The target is a lasso peptide biosynthesis chaperone of the PqqD family from Nocardiopsis alba, and the sequence used may be one domain of it. The site spans a β-strand and neighbouring helices. All structures and binding outcomes described here are computed, not measured.

Target sequence: MEFIDDTSIISTETEDGIVLLDQRKGVYWHLNGTAAEILRSLREDGDRDVAVAEIRDRYGIDESRARNDVEDLIRSLESVGVLRR

The starting binder is a 117-residue nanobody: QVQLQESGGGLVQAGGSLRLSCAASGSPVRSLIVGWYRQAPGKQRELVAVILLQISGYADSVKGRFTISRDNAKNTVYLQMDSLRPEDTAVYYCNARDDDPGDDDYWGQGTQVTVSS

Predicted starting complex, target first:
């Protein structure tokens, strides 16, 4: 799991979450709530299992739901070109 | 087979608001990449907003003014358009596709939005 070069994607914290600006495409992506927390965890450690544990504990949800949320965000970011395969 | 029906277009004064709806049938919207595109006369169709799972994306031209959202229970995607400007005048189209390469896109018939000064 690798983020696209940071000169192409600019990240900004907002009141409601994280905004990612894709300078190549002129599009910005908004992540809120759990999605923003997952992204923060992945950027800090780069480990899916760490993110799952953190989200599980932070939101008091079971591990399978936390894992689905983490995997869904990763898939979304890959689909829109923020993460490399 | 996915079918998409847009609604909510109309005539509004600059500074006003409209909410567009895209009601889907044939597949859950939560499993689709759903987007709003617009086309003004003499211009190419352009992406306005897109929603995929937990993220939403916007063209720079609508940043801070438009919000895309999804209601899974109603199988509907919305585009809330605030602070409308005359340059937002266009036919707005809903588009849906799955993440599977080679699958066709699905388009609605479009809904006209006209913003008068």
């Amino acid at each position: 799991m690798e983020f696209i070069d940071d000169t192409s994607i600019i990240s900004t914290e907002t009141e409601d979450g994280i905004v990612l600006l894709d300078q190549r495409k002129g599009v910005y992506w908004h992540l809120n709530g759990t999605a923003a927390e997952i992204l923060r965890s992945l950027r800090e450690d780069g480990d899916r299992d760490v993110a799952v544990a953190e989200i599980r504990d932070r939101y008091g949800i079971d591990e399978s739901r936390a894992r689905n949320d983490v995997e869904d965000l990763i898939r979304s970011l890959e689909s829109v070109g923020v993460l490399r395969r | 087979q996915v079918q998409l029906q847009e609604s909510g277009g109309g005539l509004v004064q600059a500074g006003g608001s409209l909410r567009l709806s895209c009601a889907a049938s044939g597949s859950p919207v939560r499993s689709l990449i759903v987007g709003w595109y617009r086309q003004a006369p003499g211009k190419q169709r352009e992406l306005v907003a897109v929603i995929l799972l937990q993220i939403s994306g916007y063209a720079d031209s609508v940043k801070g003014r438009f919000t895309i959202s999804r209601d899974n229970a109603k199988n509907t995607v919305y585009l809330q358009m605030d602070s409308l400007r005359p340059e937002d005048t266009a036919v707005y189209y809903c588009n849906a596709r799955d993440d599977d390469p080679g699958d066709d896109d699905y388009w609605g018939q479009g809904t006209q939005v006209t913003v008068s000064s």

Residues are numbered sequentially along each chain, not by an antibody scheme. The target's strand runs from G26 to L31, and the helical part of the site includes A35 and residues between D69 and V80, with R85 in a loop beyond. The starting nanobody cannot be placed reliably on the target. Every swap is made in the binder, and each trial is built on and compared with the running best.

Trial 1 makes L52->V + I55->N in CDR2, where neither residue has an established contact. The design is predicted to bind more weakly and still lacks a reliable pose. Losing a hydrophobic side chain at 55 may matter, but the two swaps cannot be separated here.

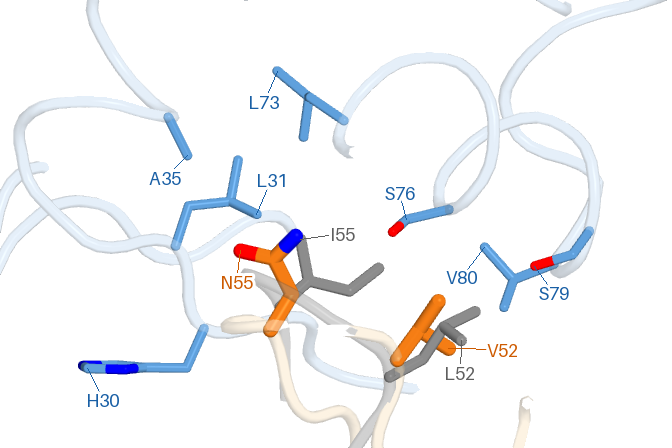
L52->V + I55->N near target L31, L73, S76 and V80, with old side chains in gray, new ones in orange and target residues in blue. Only one of the repeated predictions is pictured each time, with dashes for its possible hydrogen bonds; some don't hold up in repeat predictions, and the text doesn't count them.

Trial 2 tests G57->R + Y58->G, also at CDR2 positions without defined partners. Predicted binding is weaker, and the placement stays uncertain. The pair adds bulk at one position and removes a ring at the next, and no contacts show which matters.

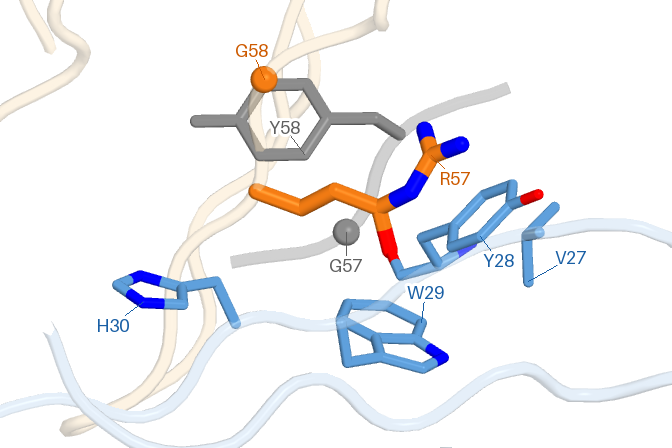
G57->R + Y58->G beside target V27, Y28, W29 and H30.

Trial 3 changes the same glycine alone, G57->L. This variant is predicted to bind more weakly, again without a dependable pose. Position 57 may have little room for a side chain, or may need glycine's backbone freedom.

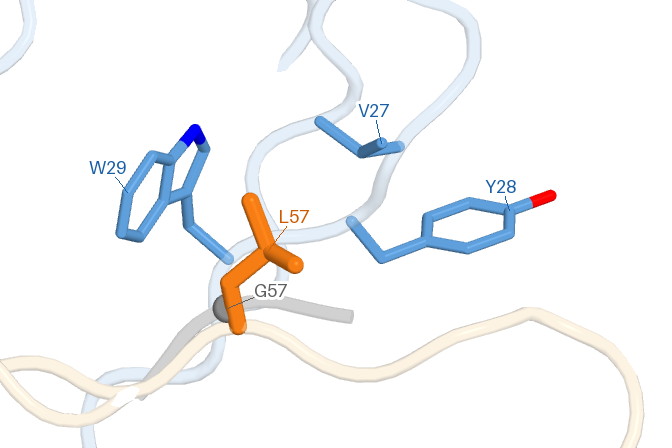
G57->L beside target V27, Y28 and W29.

Trial 4 introduces S56->T at a serine with no assignable contact. The design is predicted to bind more tightly and becomes the running best. A defined pose emerges, in which the binder's T56 and Y58 form backbone hydrogen bonds with target H30 and Y28, pairing CDR2 with the target's strand. Threonine branches at its β-carbon and favours an extended backbone, which probably supports this pairing.

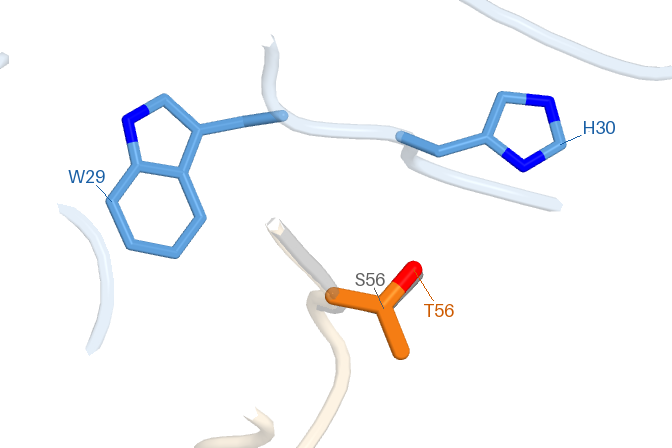
S56->T with target W29 and H30.

Trial 5 combines I55->T + Y58->I. The isoleucine sits against target W29, L31, S76 and V80, while the tyrosine rests on target Y28 and bonds to its backbone. The pair is predicted to bind far more weakly, and the defined pose is lost. A smaller, polar threonine would suit the largely hydrophobic patch poorly, although the swap at 58 may contribute.

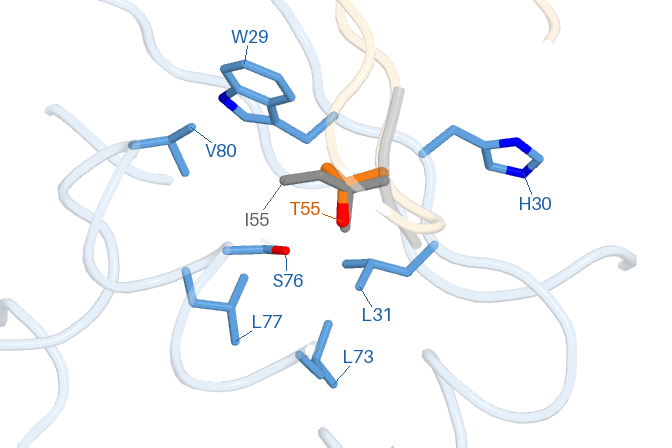
I55->T among target W29, L31, L73, S76, L77 and V80.

Trial 6 makes I55->F + T56->Y, changing the residue in that patch and the one bonded to the backbone of target H30. Weaker binding is predicted, with no reliable placement. Two adjacent rings may be hard to accommodate while the strands stay paired.

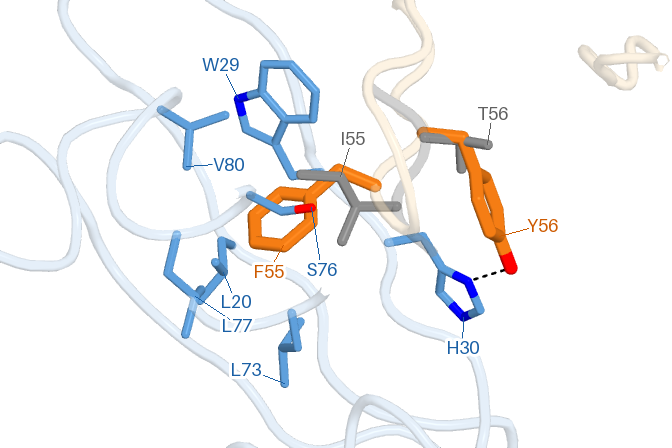
I55->F + T56->Y near target L20, W29, H30, L73 and V80.

Trial 7 pairs L52->V + A59->V. The leucine contacts target S76, and the alanine grazes target G26 and Y28. This design is predicted to bind far more tightly, and both swaps are carried forward. V52 keeps the S76 contact and V59 brushes target G26 and V27, so the contacts do little to explain the gain. Two β-branched residues might steady the shape of CDR2, but neither can be credited alone.

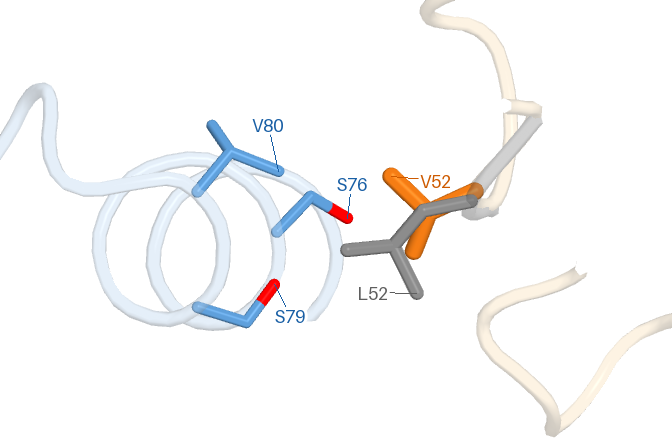
L52->V with target S76, S79 and V80.

Trial 8 tests V50->T + G57->D. The valine lies against target W29, and the glycine lightly touches target V27, Y28 and W29. The variant is predicted to bind far more weakly and has no settled pose. Both swaps bring polar groups next to hydrophobic surface, a likely penalty, and aspartate also adds bulk at 57.

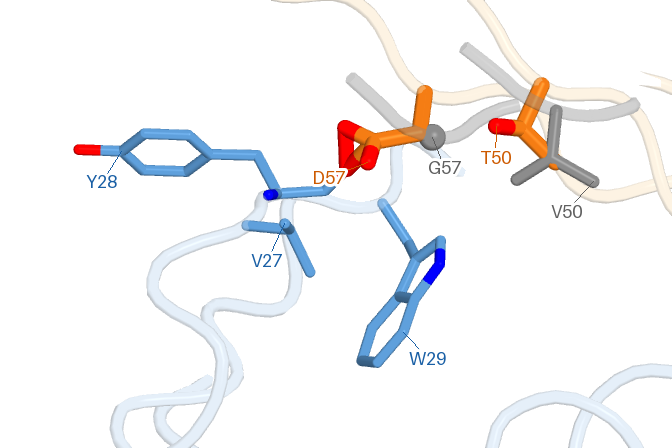
V50->T + G57->D beside target V27, Y28 and W29.

Trial 9 moves to CDR1 with S31->D, at a serine that makes no lasting contact. Predicted binding is essentially unchanged, and the swap is not kept. The aspartate also finds no partner, which suggests that the position lies outside the interface.

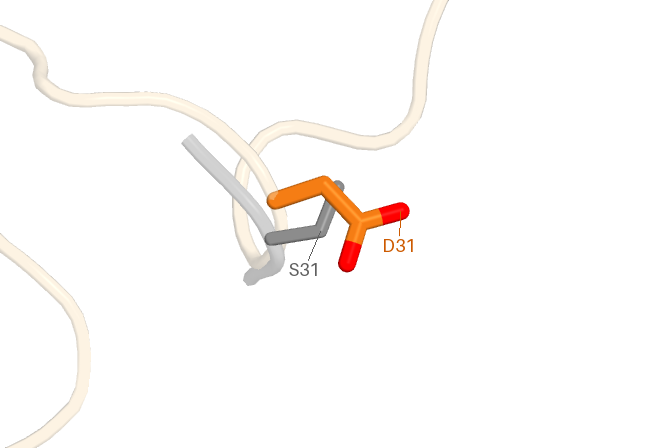
S31->D, with no target residue close enough to be drawn.

Trial 10 makes V52->N, replacing the valine that rests against target S76. This single swap is predicted to bind far more weakly, and the pose becomes uncertain. Leucine and valine both support a pose here, so the position seems to need a nonpolar side chain. An amide may lose water on binding without gaining hydrogen bonds in return.

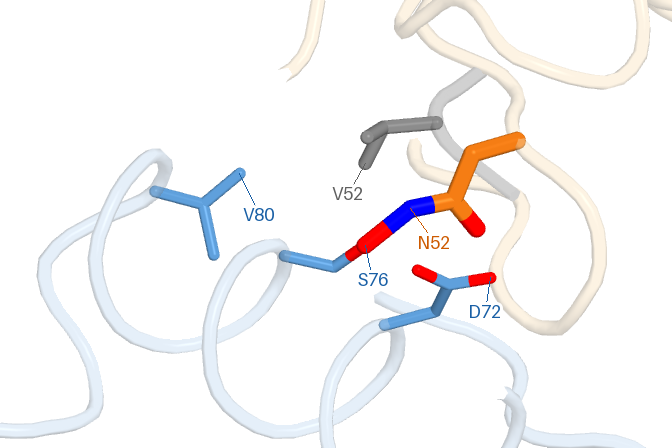
V52->N near target D72, S76 and V80.

Trial 11 combines I55->F + R97->H. The isoleucine contacts target W29, L31, S76 and V80, and the CDR3 arginine just reaches target S79. The design is predicted to bind more weakly. F55 keeps those contacts and adds target L20, L73 and L77, while H97 loses touch with the target. More contacts therefore need not improve a design. The ring may fit less comfortably than isoleucine, though the arginine's loss could also be responsible.

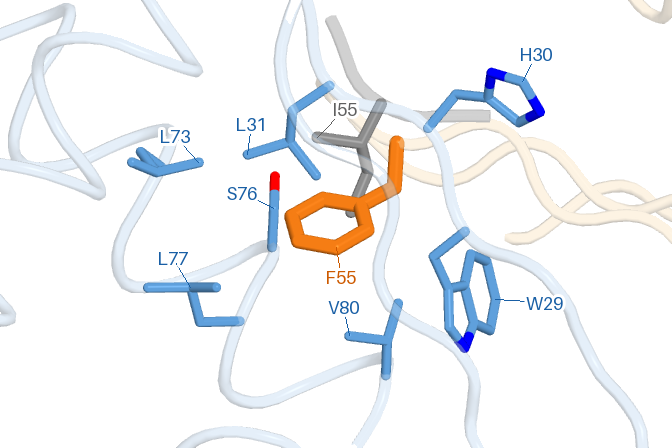
I55->F among target W29, L31, L73, S76, L77 and V80.

Trial 12 tests L53->F + G57->E. The leucine lies against target D72, and the glycine skims target V27 to W29. Much weaker binding is predicted, and the binder can no longer be placed with confidence. This resembles the other replacements of G57 and suggests crowding at the strand, although a ring beside the acidic D72 may add to the cost.

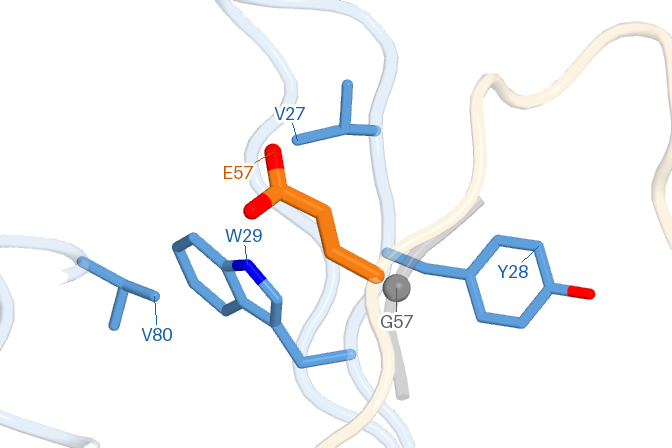
G57->E near target V27, Y28, W29 and V80.

Trial 13 introduces Q54->F, where the glutamine makes light contact with target H30, N32, T34 and A35. The variant is predicted to bind about as tightly as the running best, which stands. The ring settles against target A35, D69 and L73. Any gain from covering nonpolar surface may be offset by shielding the charged D69.

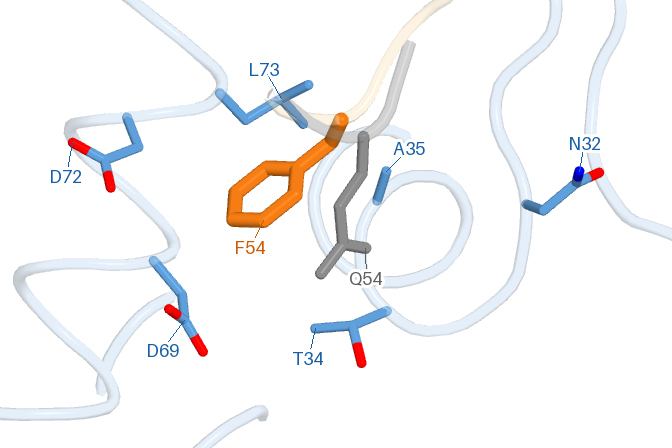
Q54->F near target N32, T34, A35, D69 and L73.

Trial 14 makes T56->I at the residue paired with the backbone of target H30. Predicted binding holds level, so threonine stays. I56 preserves the hydrogen bond, and the backbone of the binder's V52 gains one to target S76. Since isoleucine is also β-branched, shape probably matters more at 56 than the hydroxyl does.

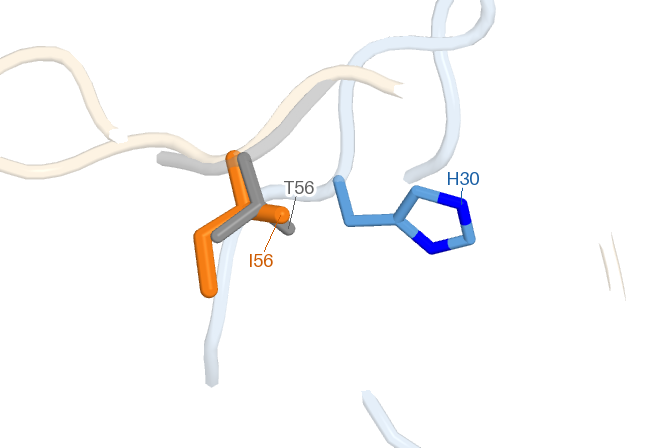
T56->I beside target H30.

Trial 15 tests T56->I + D99->P, adding a change at a CDR3 aspartate that grazes target R75, S79 and R85. The design is predicted to bind about as tightly and is not adopted. I56 keeps its backbone bond, and P99 brushes only R75 and S79. The binder's V52 bonds to target S76 and gains contacts with target W29 and V80. The aspartate apparently contributes little in this design, or these gains offset its loss.

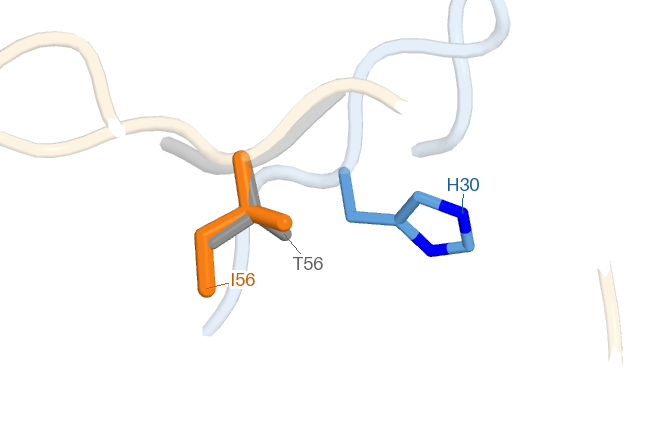
T56->I with target H30.

Trial 16 combines L53->G + Y58->E. The leucine contacts target D72, while the tyrosine bonds to the backbone of target Y28 and now leans on target H30. The pair is predicted to bind far more tightly and becomes the running best. E58 retains both interactions and adds a hydrogen bond to H30. G53 only grazes target S76, and the binder's I55 trades target L31 for L73 and L77. The carboxylate plausibly complements the histidine, and glycine may let the loop seat I55 closer to the helix, but this trial does not separate the effects.

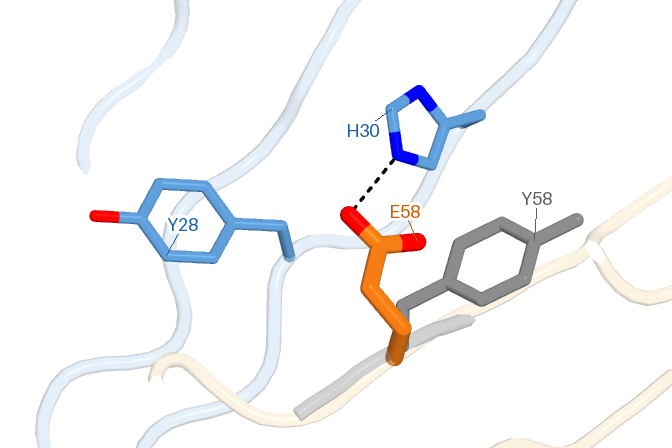
Y58->E with target Y28 and H30.

Trial 17 makes I33->V + D104->I. The CDR1 isoleucine lightly touches target S79, and the CDR3 aspartate has no regular partner. No appreciable change in binding is predicted, and neither swap is kept. V33 makes the same faint contact and I104 stays away from the target, so both positions appear peripheral.

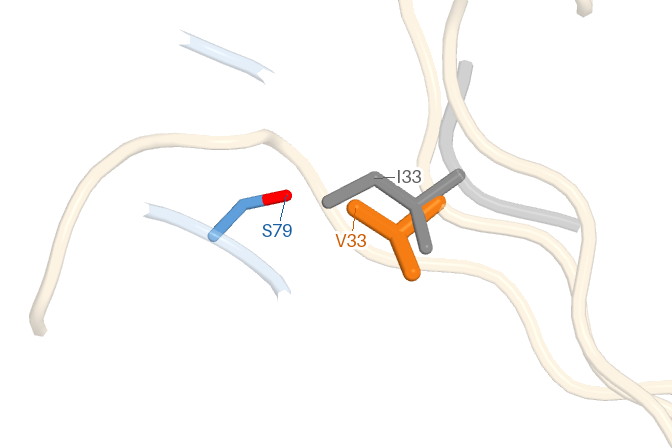
I33->V near target S79.

Trial 18 tests T56->I + E58->Y. The threonine pairs with the backbone of target H30, and the glutamate pairs with that of target Y28 while also contacting and hydrogen bonding to H30. The variant is predicted to bind more weakly. Both backbone bonds survive, but Y58 rests on H30 without the extra hydrogen bond. Because T56->I was neutral earlier, the lost glutamate is the likelier cause.

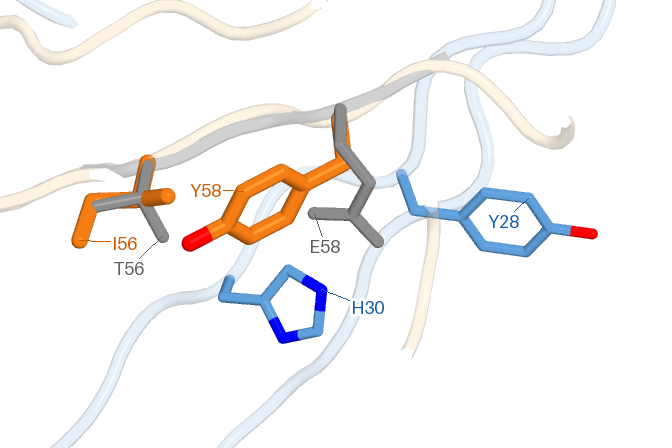
T56->I + E58->Y beside target Y28 and H30.

The best design overall is that of trial 16, carrying L52->V + L53->G + S56->T + Y58->E + A59->V. It has a confidently modelled interface and is predicted to bind far more tightly than the starting nanobody.

Its sequence is: QVQLQESGGGLVQAGGSLRLSCAASGSPVRSLIVGWYRQAPGKQRELVAVIVGQITGEVDSVKGRFTISRDNAKNTVYLQMDSLRPEDTAVYYCNARDDDPGDDDYWGQGTQVTVSS

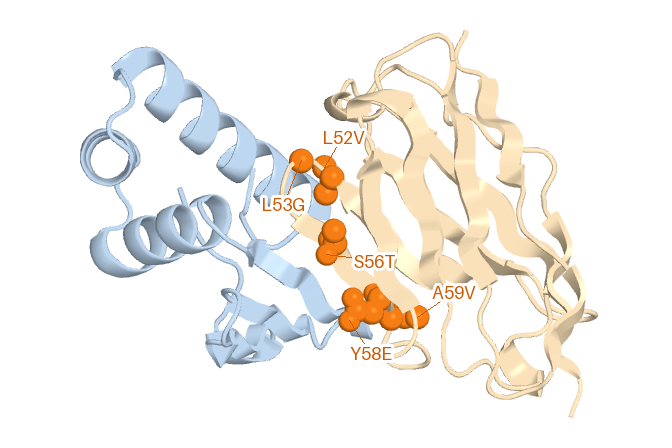
The whole final complex, with the target in pale blue, the binder in pale orange and side chains that differ from the start as orange spheres.

Against this target, the predictions favor a CDR2 that pairs with the exposed strand and presents compact hydrophobic side chains to the adjoining surface. Binder positions 56, 58 and 60 make backbone hydrogen bonds to target H30, Y28 and G26. Position 56 suits a β-branched residue, either threonine or isoleucine, and 58 suits a glutamate that can hydrogen bond to H30. The hydrophobic contacts come from V50 on target W29, V52 on target S76, and I55 among target W29, L73, S76 and L77. Glycine is favored at 57, while G53 and V59 belong to improved designs without having been tested alone.

At the margins, the binder's Q54 meets target A35, and its framework residues D60 and K63 lie against target Y28, with D60 adding a hydrogen bond. The binder's D99 contacts target R75, hydrogen bonds to S79 and forms a salt bridge with R85, although replacing it in an earlier design made little difference. The predictions argue most clearly against a polar residue such as asparagine at 52 and against adding a side chain at 57. On the less direct evidence of paired swaps, they also disfavor polar residues at 50 and 55 and an aromatic ring at 55.